The site on the O-antigen related protein from Bacteroidales posed a problem of mixed chemistry. Its strands placed hydrophobic side chains beside histidines and a glutamate, while its loops mingled prolines and aromatic rings with charges of both signs. A binder had to cover nonpolar surface without stranding polar groups.

Target sequence: MLIDSSIINKIKAEAEHSPRRRMNFCLHEDFFSNAQKMLNYFLPDTVVPIHRHQTKNETYIIISGKVEVIFTNDHKEVCNTFILNRENGVYGIDIPKGQWHTIKVKEPSLIFECSDGPYIPLLEDDILGSL

Starting 69-residue minibinder: MSEKEKKIVEELKKLNYEERKEFLRNSKPDFINEEYAVWYFFTEDPDIIFAIKITEDGFKAEETYLDNI

Here is the predicted structure of the unmutated complex.
Amino acid sequence: MLIDSSIINKIKAEAEHSPRRRMNFCLHEDFFSNAQKMLNYFLPDTVVPIHRHQTKNETYIIISGKVEVIFTNDHKEVCNTFILNRENGVYGIDIPKGQWHTIKVKEPSLIFECSDGPYIPLLEDDILGSL
Amino acid sequence: MSEKEKKIVEELKKLNYEERKEFLRNSKPDFINEEYAVWYFFTEDPDIIFAIKITEDGFKAEETYLDNI
């Protein structure tokens, strides 16, 4: 299967009609896959809480748009801010296990996400809330 | 919920704790901790997953958002 404009336009249309103002397209087969791989399309009003993945390294590659990735400590204090934008030569970010993070979507954006191991839900202790 | 998901819920309502474990015994839970075991299923909406959570006190079947990014 090619990842082409047909798939991207479908994801975009789904995001535009989604209550969360975002949509994914999973490239892995099931929740036990040793890598979770997906496309994510985000509209600017997408809300992502500050959260962490304690057992998983996570990589974002930005395909289009502009996304701010924000690292915090466990008290919601901002430690670092990174802007992913191909026009500025920043193509992605590698997020280590346990790092508290969130995103802010600056314009409609498409990201490829890959993470280690099987699907693991976010637990209550892995979510801090909004900045 | 889909008609398939509704049927699963109706079957589980008829069962007690041990019978529910038997009903789902053929598949390993997708996630398990000290409090519950849970099985996840994809739905027609890529943003929504169907979860069957089993505890000693009962079960809960619900659609939730996929945790990603």

All structures and outcomes were computed, and none was measured in the laboratory. Each trial altered the binder in the best design so far and was compared with that design; swaps were carried forward only after an improvement.

## Trial 1: position 68

With Asn68→Phe in place, the target was predicted to be engaged far better than by the starting design, and the swap was kept. In the binder's terminal loop, Asn68 had hydrogen-bonded to target Arg22 and Asn40 and touched Met38. The pose shifted, and Phe68 lay against target Pro49, His51, Leu122 and Ile127, its backbone bonding to Arg22. Burying a ring among these largely nonpolar groups probably drove the gain.

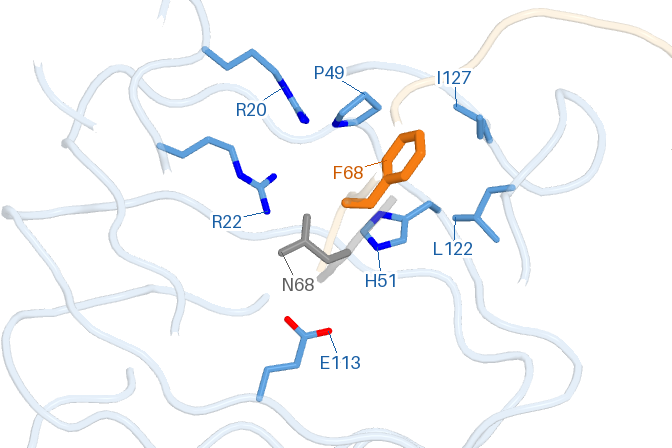
Asn68→Phe near target Pro49, His51, Leu122 and Ile127, with the old side chain gray, the new one orange and target residues blue. Here and below, any dashes link polar atoms that lie close in one sampled model; the text follows the consensus of the predictions, so the two can differ.

## Trial 2: positions 31, 62 and 64

Phe31→Tyr, Glu62→Gln and Thr64→Tyr sharply reduced predicted engagement. No reliable pose emerged, so the cause was unclear. Binder Phe31, in the first strand, had touched target Pro118 and Ile120, while Glu62 and Thr64, in the fourth, had bonded to the backbone of target Glu124 and Leu122, respectively.

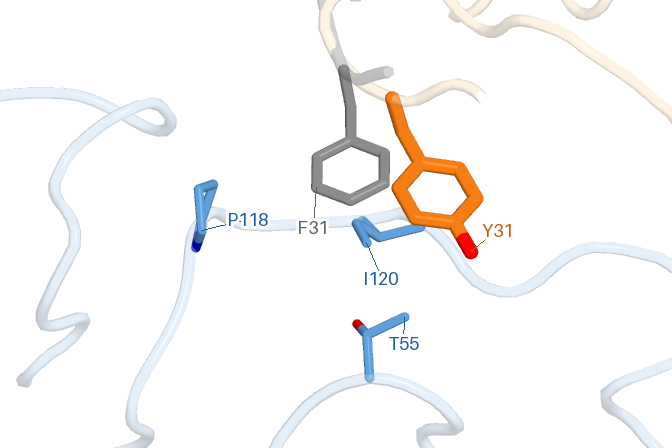
Phe31→Tyr with target Thr55, Pro118 and Ile120.

## Trial 3: positions 53, 60 and 64

Once Lys53→Tyr, Lys60→Phe and Thr64→Asp were made, the expected grip was far looser. The binder could not be placed with confidence. Its third-strand Lys53 had only grazed the target, but Lys60 had formed salt bridges with target Glu124 and Asp125. Removing positive charge and adding an acid may have suited this acidic loop poorly.

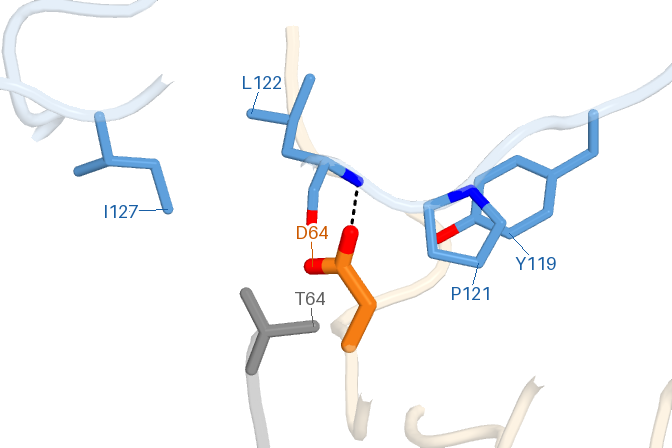
Thr64→Asp with target Tyr119, Pro121, Leu122 and Ile127.

## Trial 4: positions 51, 68 and 69

The computed verdict on Ala51→Ile, Phe68→Asp and Ile69→Asn was a large loss. The pose was uncertain. Binder Ile69 had rested on target Phe42, Tyr60 and Ile103, its backbone bonding to His51, His53 and His101. Making both terminal residues polar plausibly sacrificed hydrophobic burial, while enlarging third-strand Ala51 may have crowded target Pro121 and Leu123.

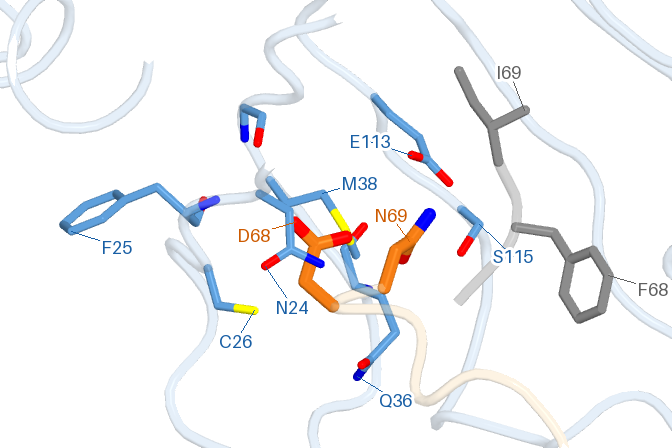
Ile69→Asn and Phe68→Asp, laid onto the earlier design's pose, near target Asn24, Met38 and Glu113.

## Trial 5: positions 60, 67 and 68

With Lys60→Asp, Asp67→Trp and Phe68→Met, predicted engagement was far worse. No dependable pose was found. The swaps put an acid where the binder faced acids, removed the carboxylate that had paired with target Arg20 and bonded to Asn24, and replaced the ring at 68. Any of these could have contributed.

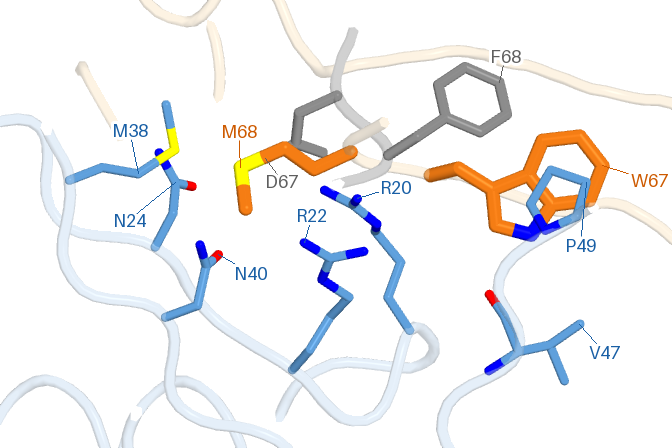
Phe68→Met and Asp67→Trp near target Arg20, Arg22, Asn24 and Pro49.

## Trial 6: positions 36, 68 and 69

The modelled effect of Tyr36→Met, Phe68→Tyr and Ile69→Met was a steep decline. Binder Tyr68 kept the phenylalanine's partners, Met69 additionally reached target Ile111, and loop residue Met36 settled on target Ile120, which Tyr36 had only brushed. Some packing rearranged elsewhere, but the contacts did not explain the loss.

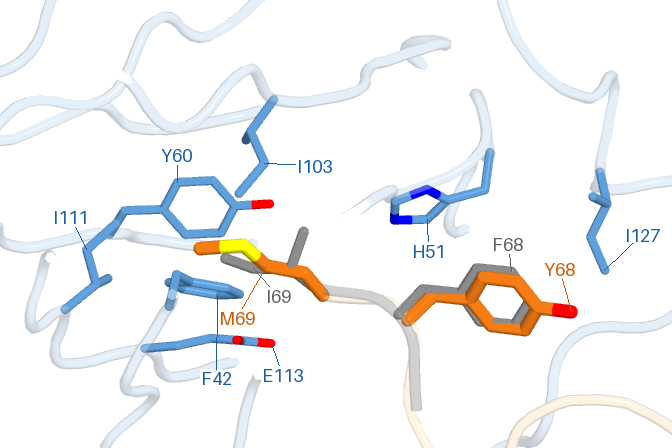
Ile69→Met and Phe68→Tyr near target Phe42, His51, Tyr60 and Ile111.

## Trial 7: positions 51, 68 and 69

After Ala51→Gln, Phe68→Leu and Ile69→Thr, the binder was expected to hold much more loosely. Its placement was unresolved. Polar side chains had replaced nonpolar ones facing target Pro121 and Phe42, a plausible cost that could not be separated from the change at 68.

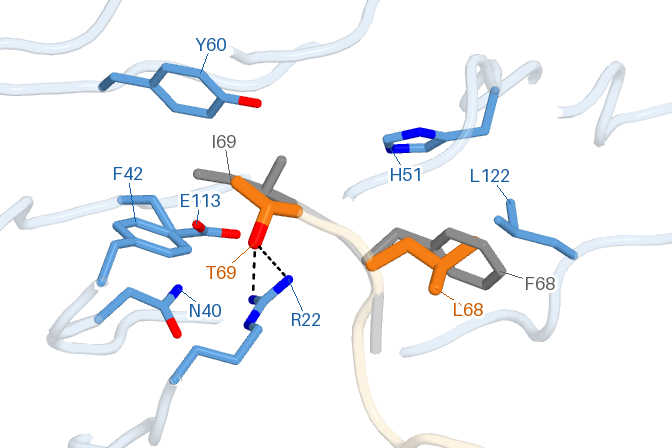
Ile69→Thr and Phe68→Leu near target Phe42, His51, Tyr60 and Leu122.

## Trial 8: positions 31, 68 and 69

Phe31→Trp, Phe68→Met and Ile69→Val gave a large predicted loss. Binder Trp31 lay on target Asp30, Phe31 and Phe32 instead of Pro118 and Ile120. Met68 kept the ring's packing partners but lost the backbone bond to target Arg22, and the shorter Val69 no longer reached target Ile103. A poorer fit of the tail may have contributed.

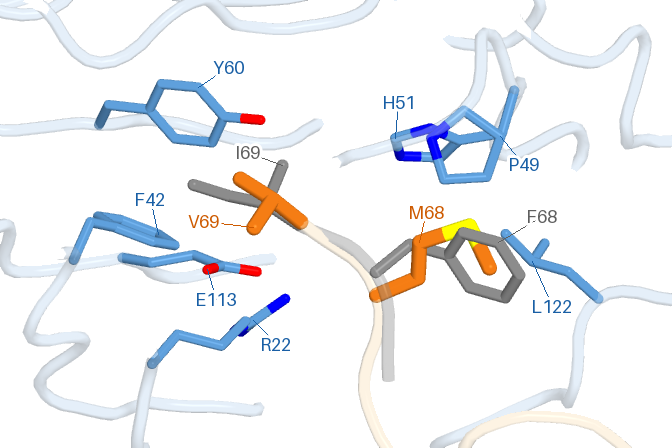
Ile69→Val and Phe68→Met near target Arg22, Phe42, Pro49 and Tyr60.

## Trial 9: positions 32, 38 and 40

With Ile32→Val, Val38→Phe and Tyr40→Phe, the target was predicted to be engaged better, and all three were kept. In the binder's second strand, Val38 had touched only target Pro121, whereas Phe38 also covered Tyr119 and Ile120. Phe40 stayed on target Phe31 and Tyr119 but left Pro121, and Val32 made little contact. Binder Phe31 moved onto target Phe31 and Phe32. Broader aromatic coverage of this nonpolar patch was a likely explanation, although no swap was isolated.

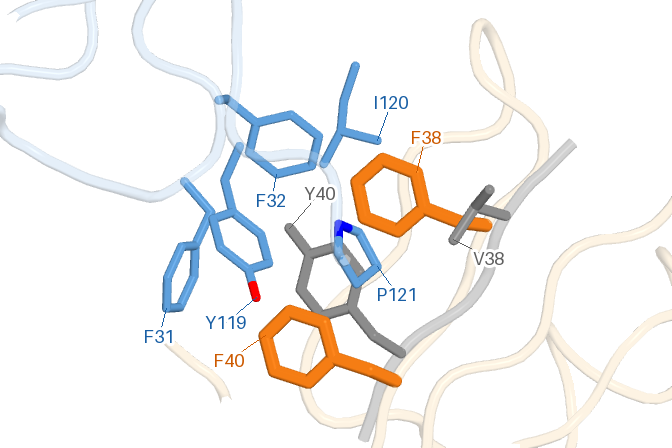
Tyr40→Phe and Val38→Phe with target Phe31, Phe32, Tyr119, Ile120 and Pro121.

## Trial 10: position 47

Asp47→Lys greatly reduced predicted engagement. Binder loop residue Asp47 had rested against target Arg20; the lysine left it and merely grazed Met23. Although no salt bridge had been evident in the preceding design, the result suggested that a positive charge was unwelcome near this arginine.

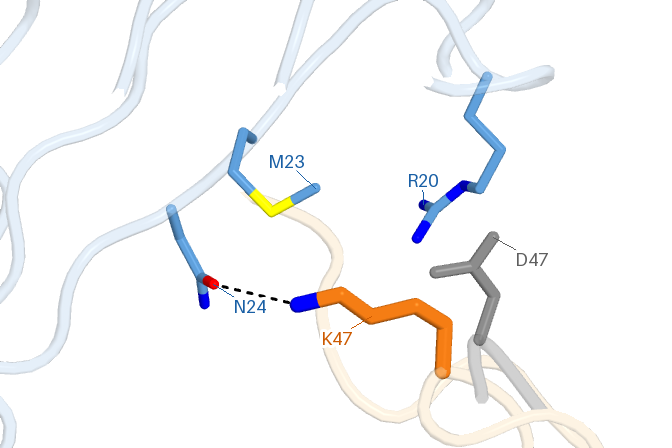
Asp47→Lys with target Arg20, Met23 and Asn24.

## Trial 11: positions 36, 64 and 67

Once Tyr36→His, Thr64→Ile and Asp67→Gln were made, the modelled grip was far weaker. Binder His36 lost target Pro118. Ile64 touched more of the target loop but gave up the hydrogen bond to the Leu122 backbone, which its side chain could not make. Gln67 lost the bond to target Asn24, and binder Ile69 its bond to His101. The added packing apparently did not compensate.

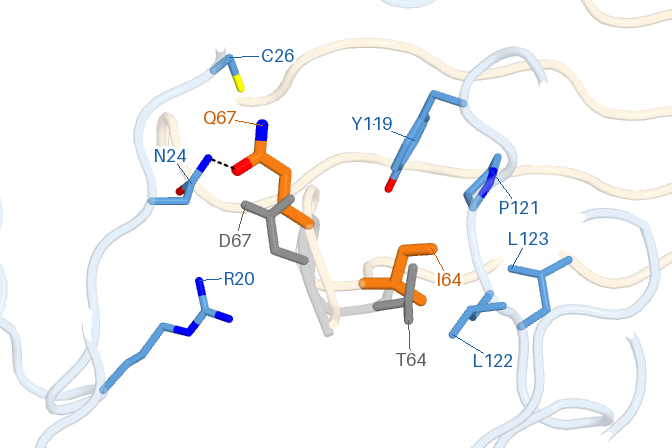
Asp67→Gln and Thr64→Ile near target Arg20, Asn24, Pro121 and Leu122.

## Trial 12: positions 33, 49 and 66

The computed result of Asn33→Trp, Ile49→Leu and Leu66→Met was a large loss. Binder Trp33 packed on target Phe32 and Pro118, which the asparagine had scarcely reached. However, third-strand Leu49 lost target Pro121, and Met66 in the tail stopped packing on target Phe31 and Tyr119. Side-chain shape may therefore have mattered even where hydrophobicity was preserved.

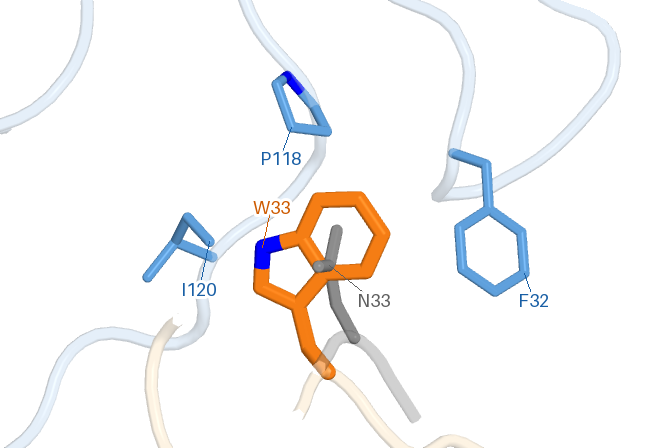
Asn33→Trp with target Phe32, Pro118 and Ile120.

## Trial 13: positions 31, 60 and 68

With Phe31→Tyr, Lys60→Ile and Phe68→Leu, predicted engagement was about unchanged, and the swaps were not kept. Binder Tyr31 added packing on target Tyr119 and Pro121 and a hydrogen bond to the Tyr119 backbone. Ile60 traded the salt bridge with target Asp125 for packing along that loop, and Leu68 kept the ring's partners except Leu122. Gains and losses may have cancelled. Tyr31 and Leu68, both seen in earlier losses, were thus tolerated in this combination.

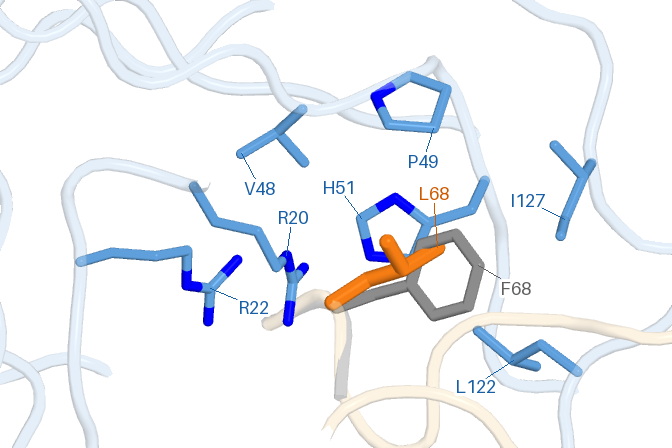
Phe68→Leu near target Pro49, His51, Leu122 and Ile127.

## Trial 14: positions 44, 48 and 67

Glu44→Asp, Ile48→Val and Asp67→Arg improved predicted engagement and were carried forward. Binder positions 44 and 48 made no lasting target contact before or after. Arg67 kept the backbone bond to target Arg20 and exchanged the aspartate's hydrogen bond to Asn24 for packing on Asn24, Met38 and Tyr119. Its long side chain was the likeliest source of the gain, but was not tested alone.

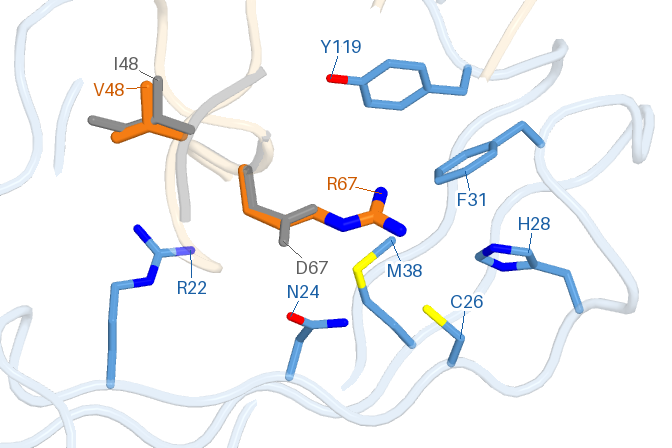
Asp67→Arg and Ile48→Val, with target Asn24, Met38 and Tyr119 among the residues drawn.

## Trial 15: positions 40, 60 and 65

After Phe40→Tyr, Lys60→Glu and Tyr65→Phe, the expected hold was much looser. Binder Glu60 placed a like charge beside target Asp125, where the lysine had formed a salt bridge. Tyr40 lost target Tyr119, while Phe65 still lay on target Arg20. Repulsion and thinner aromatic packing were both plausible causes.

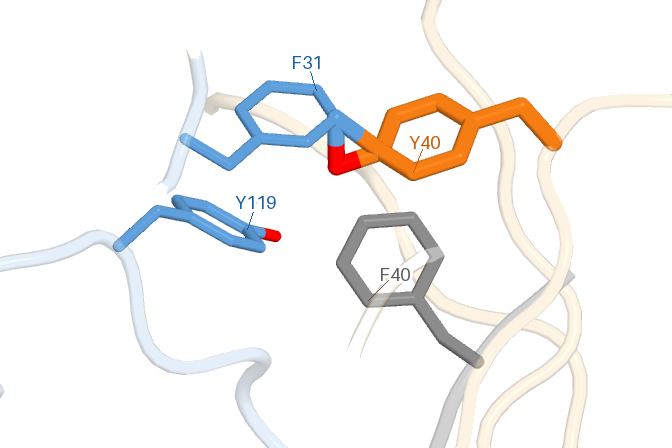
Phe40→Tyr with target Phe31 and Tyr119, the old binder laid onto the new pose.

## Trial 16: positions 32, 62 and 68

Val32→Ile, Glu62→Gln and Phe68→Lys were computed to bring a large loss. Binder Ile32 remained marginal, and Gln62 kept its contacts while removing a like charge near target Glu124. Lys68 gained a salt bridge to target Glu113 and a bond to His53, but left Arg22, Pro49 and Ile127. The new polar contacts probably did not repay the lost burial.

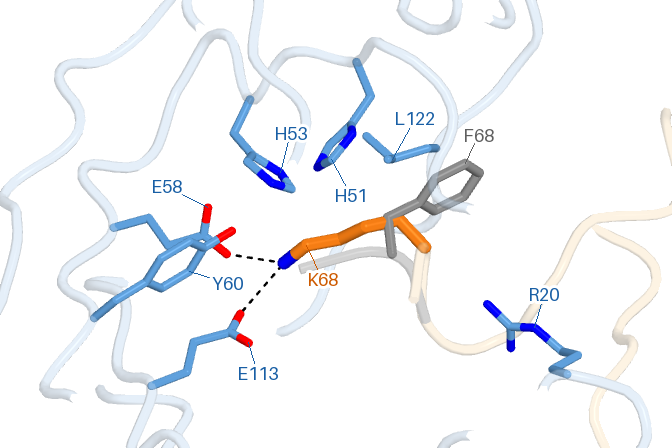
Phe68→Lys near target His51, His53, Glu113 and Leu122.

## Trial 17: position 36

With Tyr36→Asn in place, the target was predicted to be engaged less well. The binder's tyrosine had packed on target Thr55 and Ile120, whereas the short, polar asparagine made no sustained contact. The ring's reach thus appeared useful.

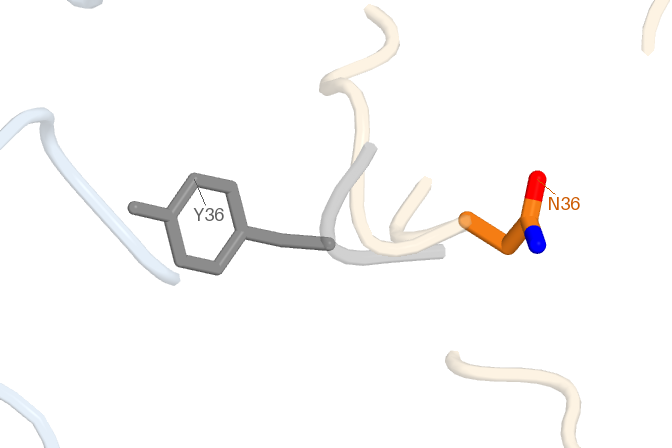
Tyr36→Asn, the old binder laid onto the new pose, with no target residue close enough to be drawn.

## Trial 18: positions 47, 49 and 67

Asp47→Val, Ile49→Gln and Arg67→Met lowered predicted engagement sharply. No trustworthy pose remained to apportion the loss. The swaps removed the acid beside target Arg20, a nonpolar partner for target Pro121, and the arginine lying on target Met38 and Tyr119.

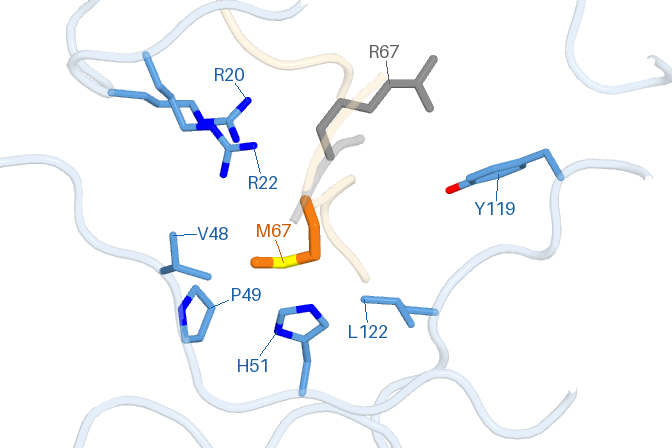
Arg67→Met near target Arg20, Arg22, Tyr119 and Leu122.

## Trial 19: positions 31, 65 and 67

Once Phe31→Pro, Tyr65→Trp and Arg67→Leu were made, the modelled grip was far looser. Binder Pro31 retained only target Phe32, and Trp65 extended from target Arg20 to Val47 and Pro49. Leu67 moved onto target His51 and Leu122, former partners of binder Phe68, which lost its backbone bond to Arg22. This rearrangement of the tail may have been costly.

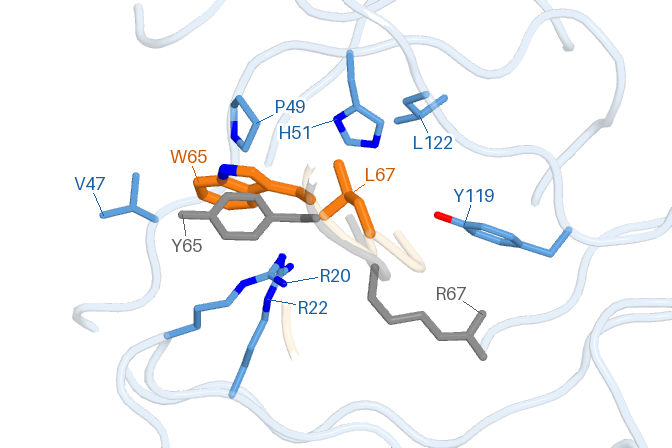
Arg67→Leu and Tyr65→Trp near target Arg20, Val47, Pro49, His51 and Leu122.

## What the predictions favored

The best design overall came from trial 14 and combined Ile32→Val, Val38→Phe, Tyr40→Phe, Glu44→Asp, Ile48→Val, Asp67→Arg and Asn68→Phe. Its interface was confidently modelled, and it was predicted to bind far better than the start.

Final sequence: MSEKEKKIVEELKKLNYEERKEFLRNSKPDFVNEEYAFWFFFTDDPDVIFAIKITEDGFKAEETYLRFI

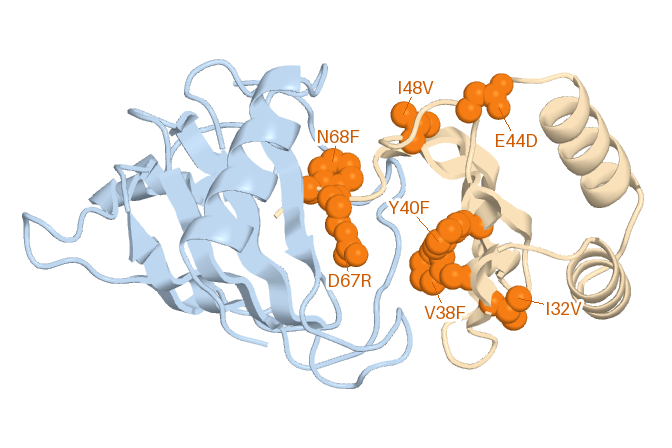
The whole final complex, with the target pale blue, the binder pale orange and side chains that differ from the start as orange spheres.

The predictions favored a binder tail with a large hydrophobic residue at 68, phenylalanine being best supported, against target Pro49, His51, Leu122 and Ile127. Beside it they favored Leu66, Arg67 and an Ile69 packed on target Phe42, Tyr60 and Ile103, with its backbone bonded to the target's histidines. Binder aromatics at 31, 36, 38, 40 and 42, helped by Ile49 and a small Ala51, covered target Phe31, Phe32 and the stretch from Tyr119 to Leu123. The favored polar residues were binder Asp47 near target Arg20, Thr64 bonding to the target Leu122 backbone, and Lys60 facing target Asp125, although isoleucine at 60 was tolerated in one combination.

Single swaps argued against lysine at binder position 47 and asparagine at 36 or 68. Combined swaps argued, less certainly, against acids at 60, charges at 68, polar residues at 49, 51 or 69, and changes that disturbed the tail's backbone hydrogen bonds.